A glutamate on one helix of the target lay among the side chains of the starting nanobody's CDR3 loop, in a site that mixed charged and hydrophobic residues. The target was a helix-turn-helix domain-containing protein from Actinomycetes, possibly a single domain of it. All structures and effects on binding described here were computed, not measured.

Target sequence: MSPRELERRAKHKLAVLRHVEEVSGNVSATCRYYSISRQCYYTWRRRFDEEGLDGLKDRSSVPHISQRRPIRRSSRTSCG

Starting nanobody sequence: QVQLVESGGGLVQAGGSLRLSCAVSGRTLSRLLFGWFRQAPGKEREFVAGIKWSDGSTYVADSAKGRFTISRDNAKNSVYLQMDSLKPEDTALYYCAAARNLFGRIQTNDDYFEYWGQGTQVTVSS

Modelled complex:
């Protein structure tokens, strides 16, 4: 994935965080609106607090030998 | 990791005052938003007051405005809720809560808050 695409997807996650902070004030409602889990939202919030926009960039999937299409559990949350 | 321990609850007559304390331990406080919430029997938990640790800015819910004051003490790593002119309607279990505050706006919804104390009971008699 290109650096530009990683940044664009990270900015989308930041927009979700901003929606809670600036618009809804409501985590559950925002997660429903954007069709994401509350777990993903809190993961993104923690990463942004710790690393800024770089923390929201998608992380590589780790190849898995024995599953049909498995990705490591952390990667398989689809949180990026 | 942030740990919160409330104290200062008790029984008080209407018109009286009470000061709740929230002792905070753990990670750097400067990025945290703190809030007091309360829950009376049969009611949903509601926001009472909030404070940003970094600059001390506050917001107080309409039901408590003019009667309750939230503050912080940097030296003691503590957040306080001074409650004056207490009414029987203020009877509830009071919780201290904290959250990472990304953009500086005080949030009042309880699902925004990540860390919670055990609660301290406040009972206001007539």
């Amino acid at each position: 994935m290109s650096p530009r695409e990683l940044e664009r997807r990270a900015k989308h996650k930041l927009a979700v965080l901003r929606h809670v902070e600036e618009v809804s004030g409501n985590v559950s409602a925002t997660c429903r609106y954007y069709s994401i889990s509350r777990q993903c939202y809190y993961t993104w919030r923690r990463r942004f607090d710790e690393e800024g926009l770089d923390g929201l960039k998608d992380r590589s999937s780790v190849p898995h030998i024995s599953q049909r299409r498995p990705i490591r559990r952390s990667s398989r949350t689809s949180c990026g | 990791q942030v740990q919160l321990v409330e104290s200062g609850g008790g029984l008080v007559q209407a018109g009286g005052s009470l000061r709740l304390s929230c002792a905070v331990s753990g990670r750097t406080l400067s990025r945290l938003l703190f809030g007091w919430f309360r829950q009376a029997p049969g009611k949903e938990r509601e926001f009472v007051a909030g404070i940003k640790w970094s600059d001390g800015s506050t917001y107080v819910a309409d039901s408590a405005k003019g009667r309750f004051t939230i503050s912080r003490d940097n030296a003691k790593n503590s957040v306080y809720l001074q409650m004056d002119s207490l009414k029987p309607e203020d009877t509830a279990l009071y919780y201290c809560a904290a959250a990472r505050n990304l953009f500086g706006r005080i949030q009042t919804n309880d699902d925004y808050f990540e860390y919670w104390g055990q609660g301290t009971q406040v009972t206001v008699s007539s």

Numbering runs sequentially along each chain, without an antibody scheme. The glutamate was target E21, and CDR3 also reached target V27 and S28 and the helix bearing R45, F48 and D49. Every substitution was made in the binder, and each variant was built from and compared with the incumbent, the best design up to that point.

L to I at position 102 left predicted binding essentially unchanged, and L102 was kept. The isoleucine still lay against target R45, F48 and D49 but lost L17. New hydrogen bonds to target E21, from binder N101 and the backbone at 102 and 103, brought no net benefit. Either aliphatic side chain appeared to suit this patch.

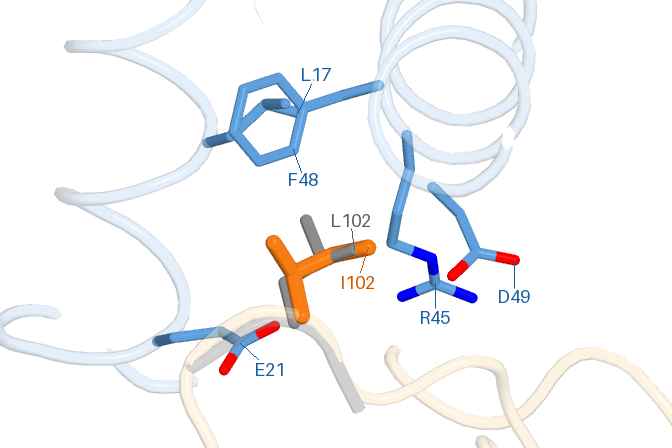
L to I at binder position 102 near target L17, E21, R45, F48 and D49, with the old side chain gray, the new one orange and target residues blue. In every panel, a dashed line is a polar contact in that particular model; some don't hold up in repeat predictions, and the text doesn't count them.

D to I at position 111, together with Y to K at position 112, greatly reduced predicted binding. Binder D111 had hydrogen-bonded to target V27, S28 and Y42 and formed a salt bridge with R38, while binder Y112 had rested against target V20, E21, V27 and R45. The variant could not be placed reliably. Losing both a carboxylate and a ring was plausibly costly, but their shares could not be separated.

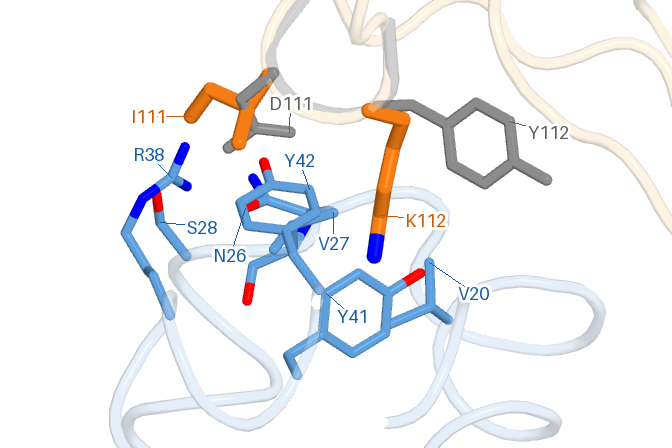
D to I at 111 and Y to K at 112, laid onto the incumbent's pose near target V20, V27, S28, R38 and Y42.

With R to I at position 31 and N to D at position 101, predicted affinity fell sharply. No dependable complex emerged. The pair removed the salt bridge from binder R31, in CDR1, to target D49 and put a negative charge where binder N101 had grazed target E21. Either could have been unfavorable beside these acidic residues.

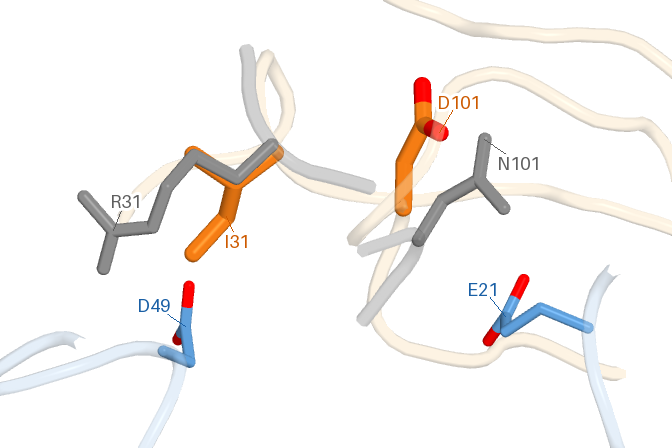
R to I at 31 and N to D at 101, with target E21 and D49.

F to Y at position 103, combined with R to L at position 105, was expected to hurt. The ring at 103 kept target R18 and E21 but exchanged F48 for E22, perhaps because its new hydroxyl suited hydrophobic surroundings poorly. Binder L105 lost the arginine's hydrogen bond to the target E22 backbone and only brushed E21. Neither substitution was tested alone.

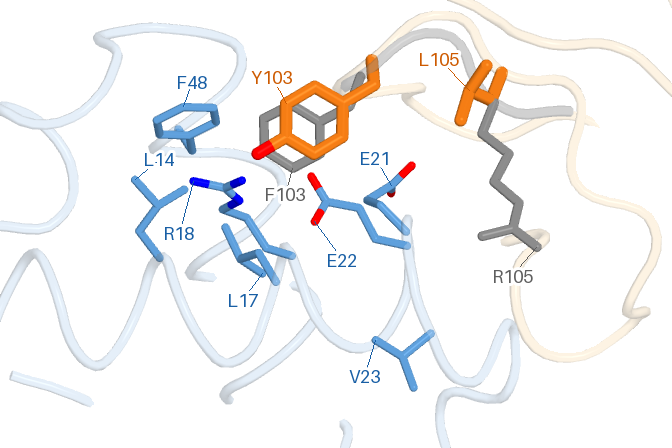
F to Y at 103 and R to L at 105, with target R18, E21, E22 and F48.

Q to Y at position 107 reduced predicted binding. Binder Q107 had hydrogen-bonded to the backbone of target E21, and a rigid ring may have been unable to follow the same path. The variant's placement was too uncertain to confirm this.

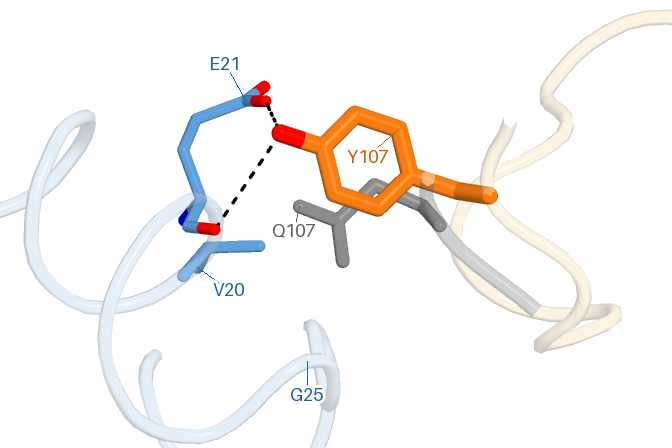
Q to Y at 107, with target V20, E21 and G25.

Predicted affinity decreased greatly when Q to Y at position 107 was paired with Y to R at position 112. The binding geometry was again unresolved. Because the loss exceeded that from Y107 alone, the arginine probably added harm, replacing a ring against target V20 and V27 with a positive charge near target R45.

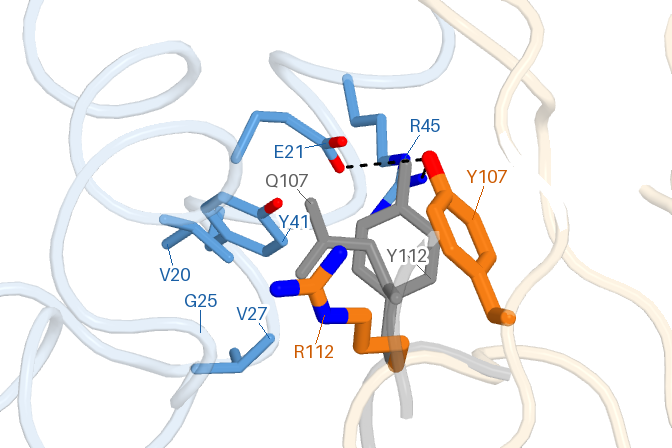
Q to Y at 107 and Y to R at 112, with target V20, E21, V27 and R45.

D to Q at position 111 was expected to hurt severely. Glutamine can form hydrogen bonds, but it is longer than aspartate and neutral, and it gave no reliable complex. The backbone of target V27 and S28, the S28 hydroxyl and nearby R38 seemed to favor a short, negatively charged partner.

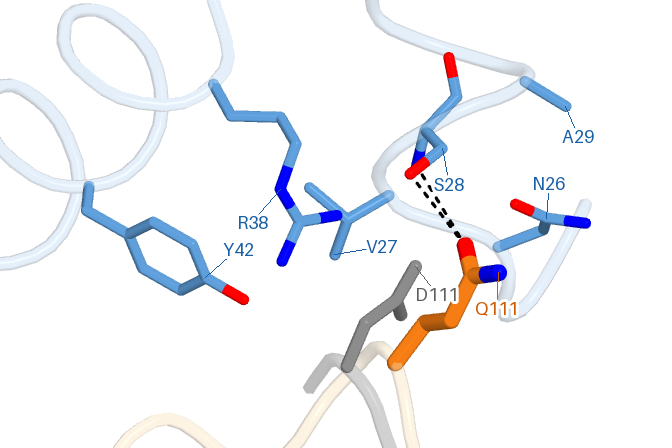
D to Q at 111, with target V27, S28, R38 and Y42.

R to Y at position 105 greatly improved predicted binding, and this variant became the incumbent. The hydrogen bond to the target E22 backbone gave way to a ring lying against E21 and E22, whose side-chain carbons offer a nonpolar surface. Binder N101 and the backbone of L102 and F103 gained hydrogen bonds to target E21, while binder E114 lost its packing against target R45. Similar bonds had accompanied I102 without benefit, so the ring's own contact probably mattered.

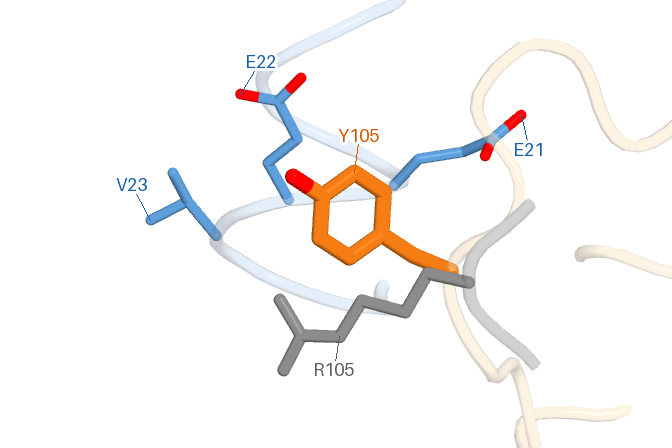
R to Y at 105, with target E21, E22 and V23.

D to T at position 111 caused a large drop in predicted affinity. The model could not position this variant with confidence. Threonine is compact and polar, yet it evidently did not replace the aspartate's bonding around target S28 and R38. Together with the glutamine result, this pointed to a need for the carboxylate itself.

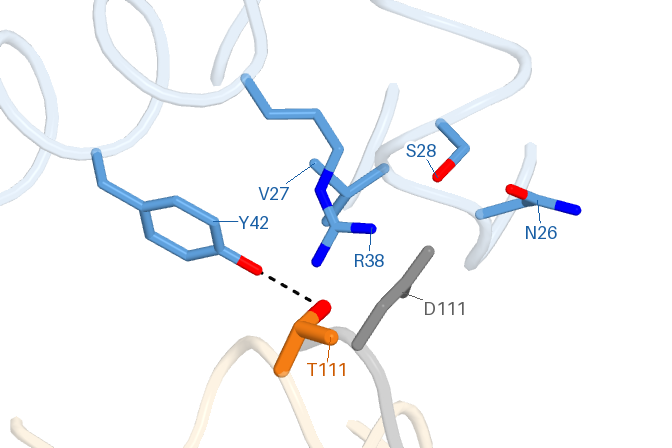
D to T at 111, with target V27, S28, R38 and Y42.

A to P at position 99 with Y to H at position 112 also reduced predicted binding greatly. Binder A99 had made only marginal contact with target R45, but proline could have distorted the base of CDR3. Histidine offered a smaller, more polar ring to target V20 and V27. With no trustworthy structure, both explanations remained open.

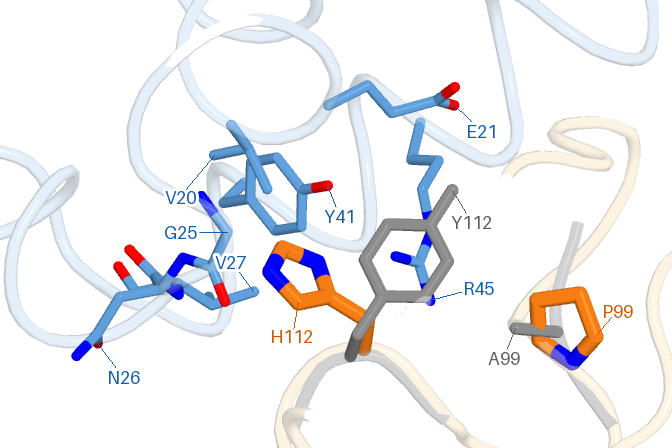
A to P at 99 and Y to H at 112, laid onto the incumbent's pose near target V20, E21, V27 and R45.

Predicted affinity increased with Q to R at position 107 and Y to F at position 112, and both were carried forward. Binder R107 hydrogen-bonded to the backbone of target E22 as well as E21 and reached G25, as might suit a long, flexible donor at a helix end. Binder F112 lacked the tyrosine's hydrogen bond to target E21 and its packing against V27 and R45, but stayed against V20 and E21 and kept the backbone hydrogen bond to R45. The salt bridge from binder D111 to target R38 disappeared, suggesting that the aspartate's hydrogen bonds mattered more. The gain could not be assigned to either substitution.

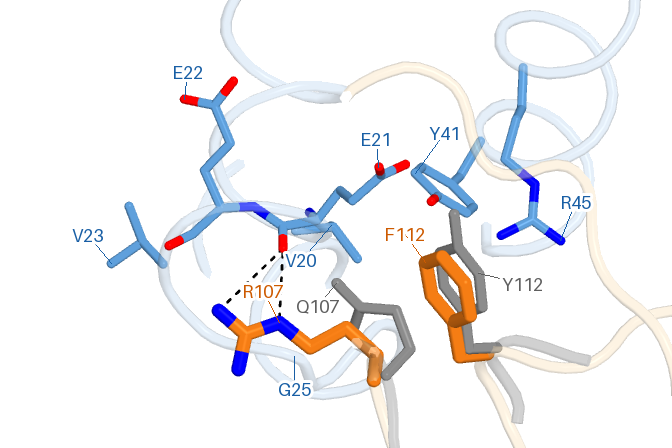
Q to R at 107 and Y to F at 112, with target V20, E21, E22, G25 and R45.

A to Y at position 99 was expected to hurt. The ring made fuller contact with target R45 than alanine had, while binder R107 lost its packing against target E21 and binder N109 traded packing for a hydrogen bond at target G25. The added bulk may have shifted the loop, although these contacts did not clearly explain the loss.

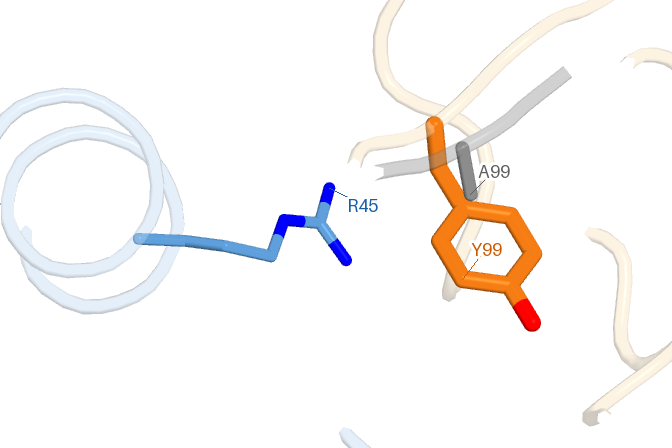
A to Y at 99, with target R45.

R to I at position 100 improved predicted binding and gave a new incumbent. Isoleucine kept the contacts with target R45, R46 and D49 while giving up the salt bridge to D49. Removing a positive charge beside the target's arginines may have outweighed that loss. Binder R31 regained a hydrogen bond to the target D49 backbone, and binder L102 and E114 made contact with target L17 and Y42, respectively.

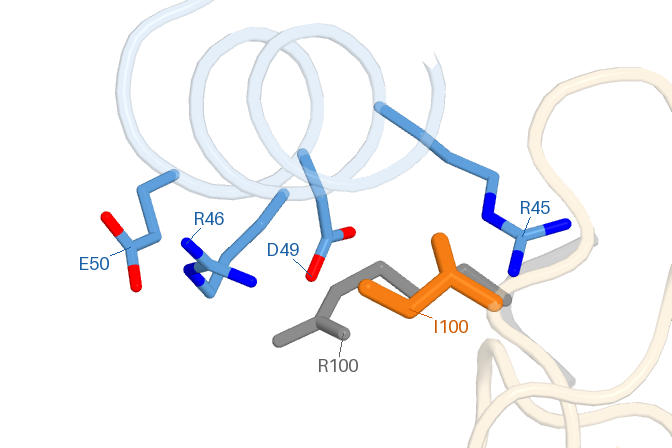
R to I at 100, with target R45, R46 and D49.

A to N at position 99 together with F to N at position 112 lowered predicted affinity. Binder N99, like alanine, scarcely reached target R45. Binder N112 hydrogen-bonded to the target G25 backbone and touched V27, but no longer covered V20 and E21, which seemed the likelier source of the loss.

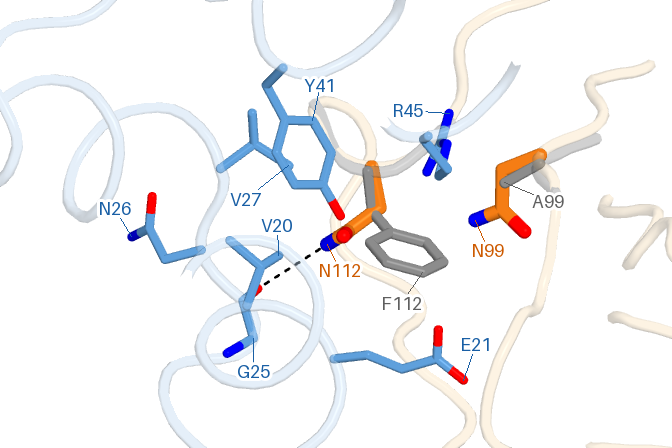
A to N at 99 and F to N at 112, with target V20, E21, G25, V27 and R45.

F to N at position 112 alone likewise reduced predicted binding, so this substitution was enough to cause a loss. The asparagine touched target V27 and added a hydrogen bond to R45, but again left V20 and E21. Binder N101 and L102 also lost their hydrogen bonds to target E21. The ring probably both covered nonpolar surface and helped seat the loop.

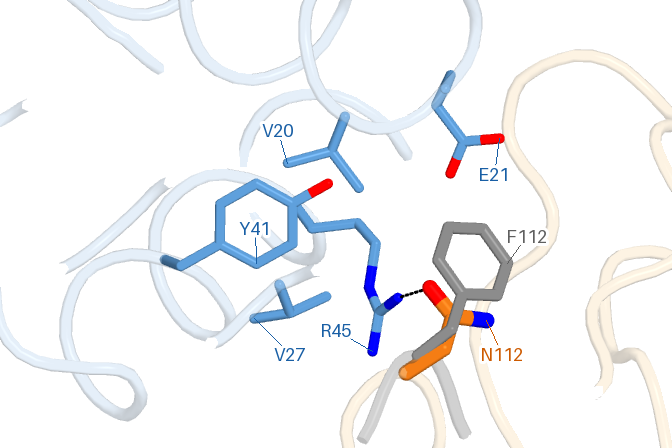
F to N at 112, with target V20, E21, V27 and R45.

K to R at position 52 made no appreciable difference to predicted binding, and K52 was retained. Neither side chain at this CDR2 position contacted the target consistently.

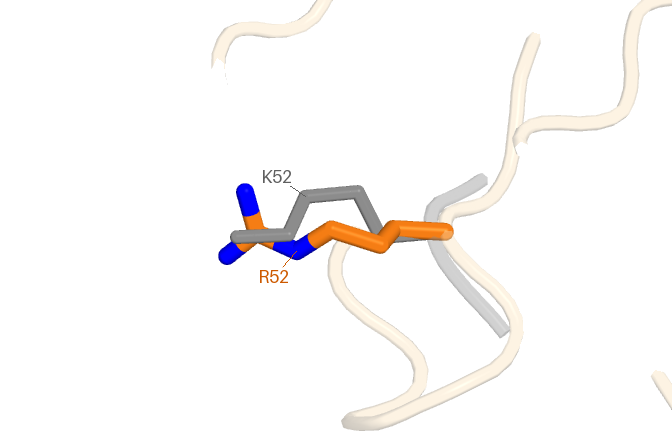
K to R at 52, with no target residue close enough to be drawn.

The best design overall carried I100, Y105, R107 and F112. Its predicted binding was greatly improved over the start, and its interface was modelled with confidence.

Final nanobody sequence: QVQLVESGGGLVQAGGSLRLSCAVSGRTLSRLLFGWFRQAPGKEREFVAGIKWSDGSTYVADSAKGRFTISRDNAKNSVYLQMDSLKPEDTALYYCAAAINLFGYIRTNDDFFEYWGQGTQVTVSS

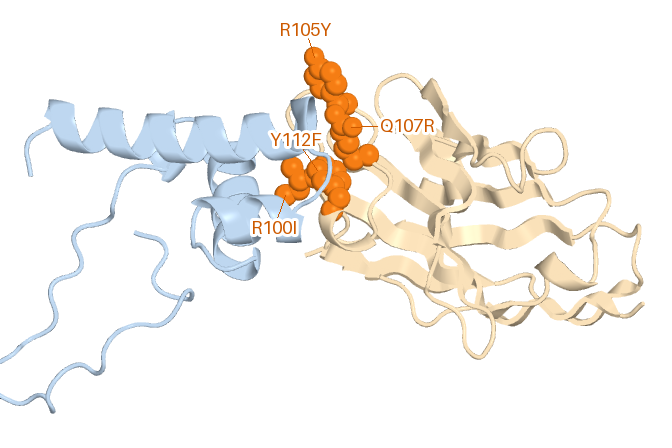
The final complex, with the target pale blue, the binder pale orange and side chains that differ from the start as orange spheres.

The predictions favored a CDR3 wrapped around target E21, hydrogen-bonding to it through N101 and the backbone of residues 102 to 105, with a tyrosine at 105 against target E21 and E22. They favored aspartate at 111 for the turn leading into target V27 and S28, and a large aromatic ring at 112 over target V20. Binder F112 was supported in combination with R107, which bonded to the target backbone. Along the helix bearing target R45 to D49, isoleucine was preferred at 100 and leucine or isoleucine served at 102, while binder F103 covered target L14, L17, R18 and F48. Binder R27 and R31 paired with target D49, and binder E114 with target R46, though none of these was tested alone.

The predictions argued against replacing D111, even with a polar residue, against asparagine or arginine at 112, and against tyrosine at 99 or 107. Lysine or histidine at 112, proline at 99, aspartate at 101, isoleucine at 31, tyrosine at 103 and leucine at 105 appeared only in unfavorable pairs and remained suspect.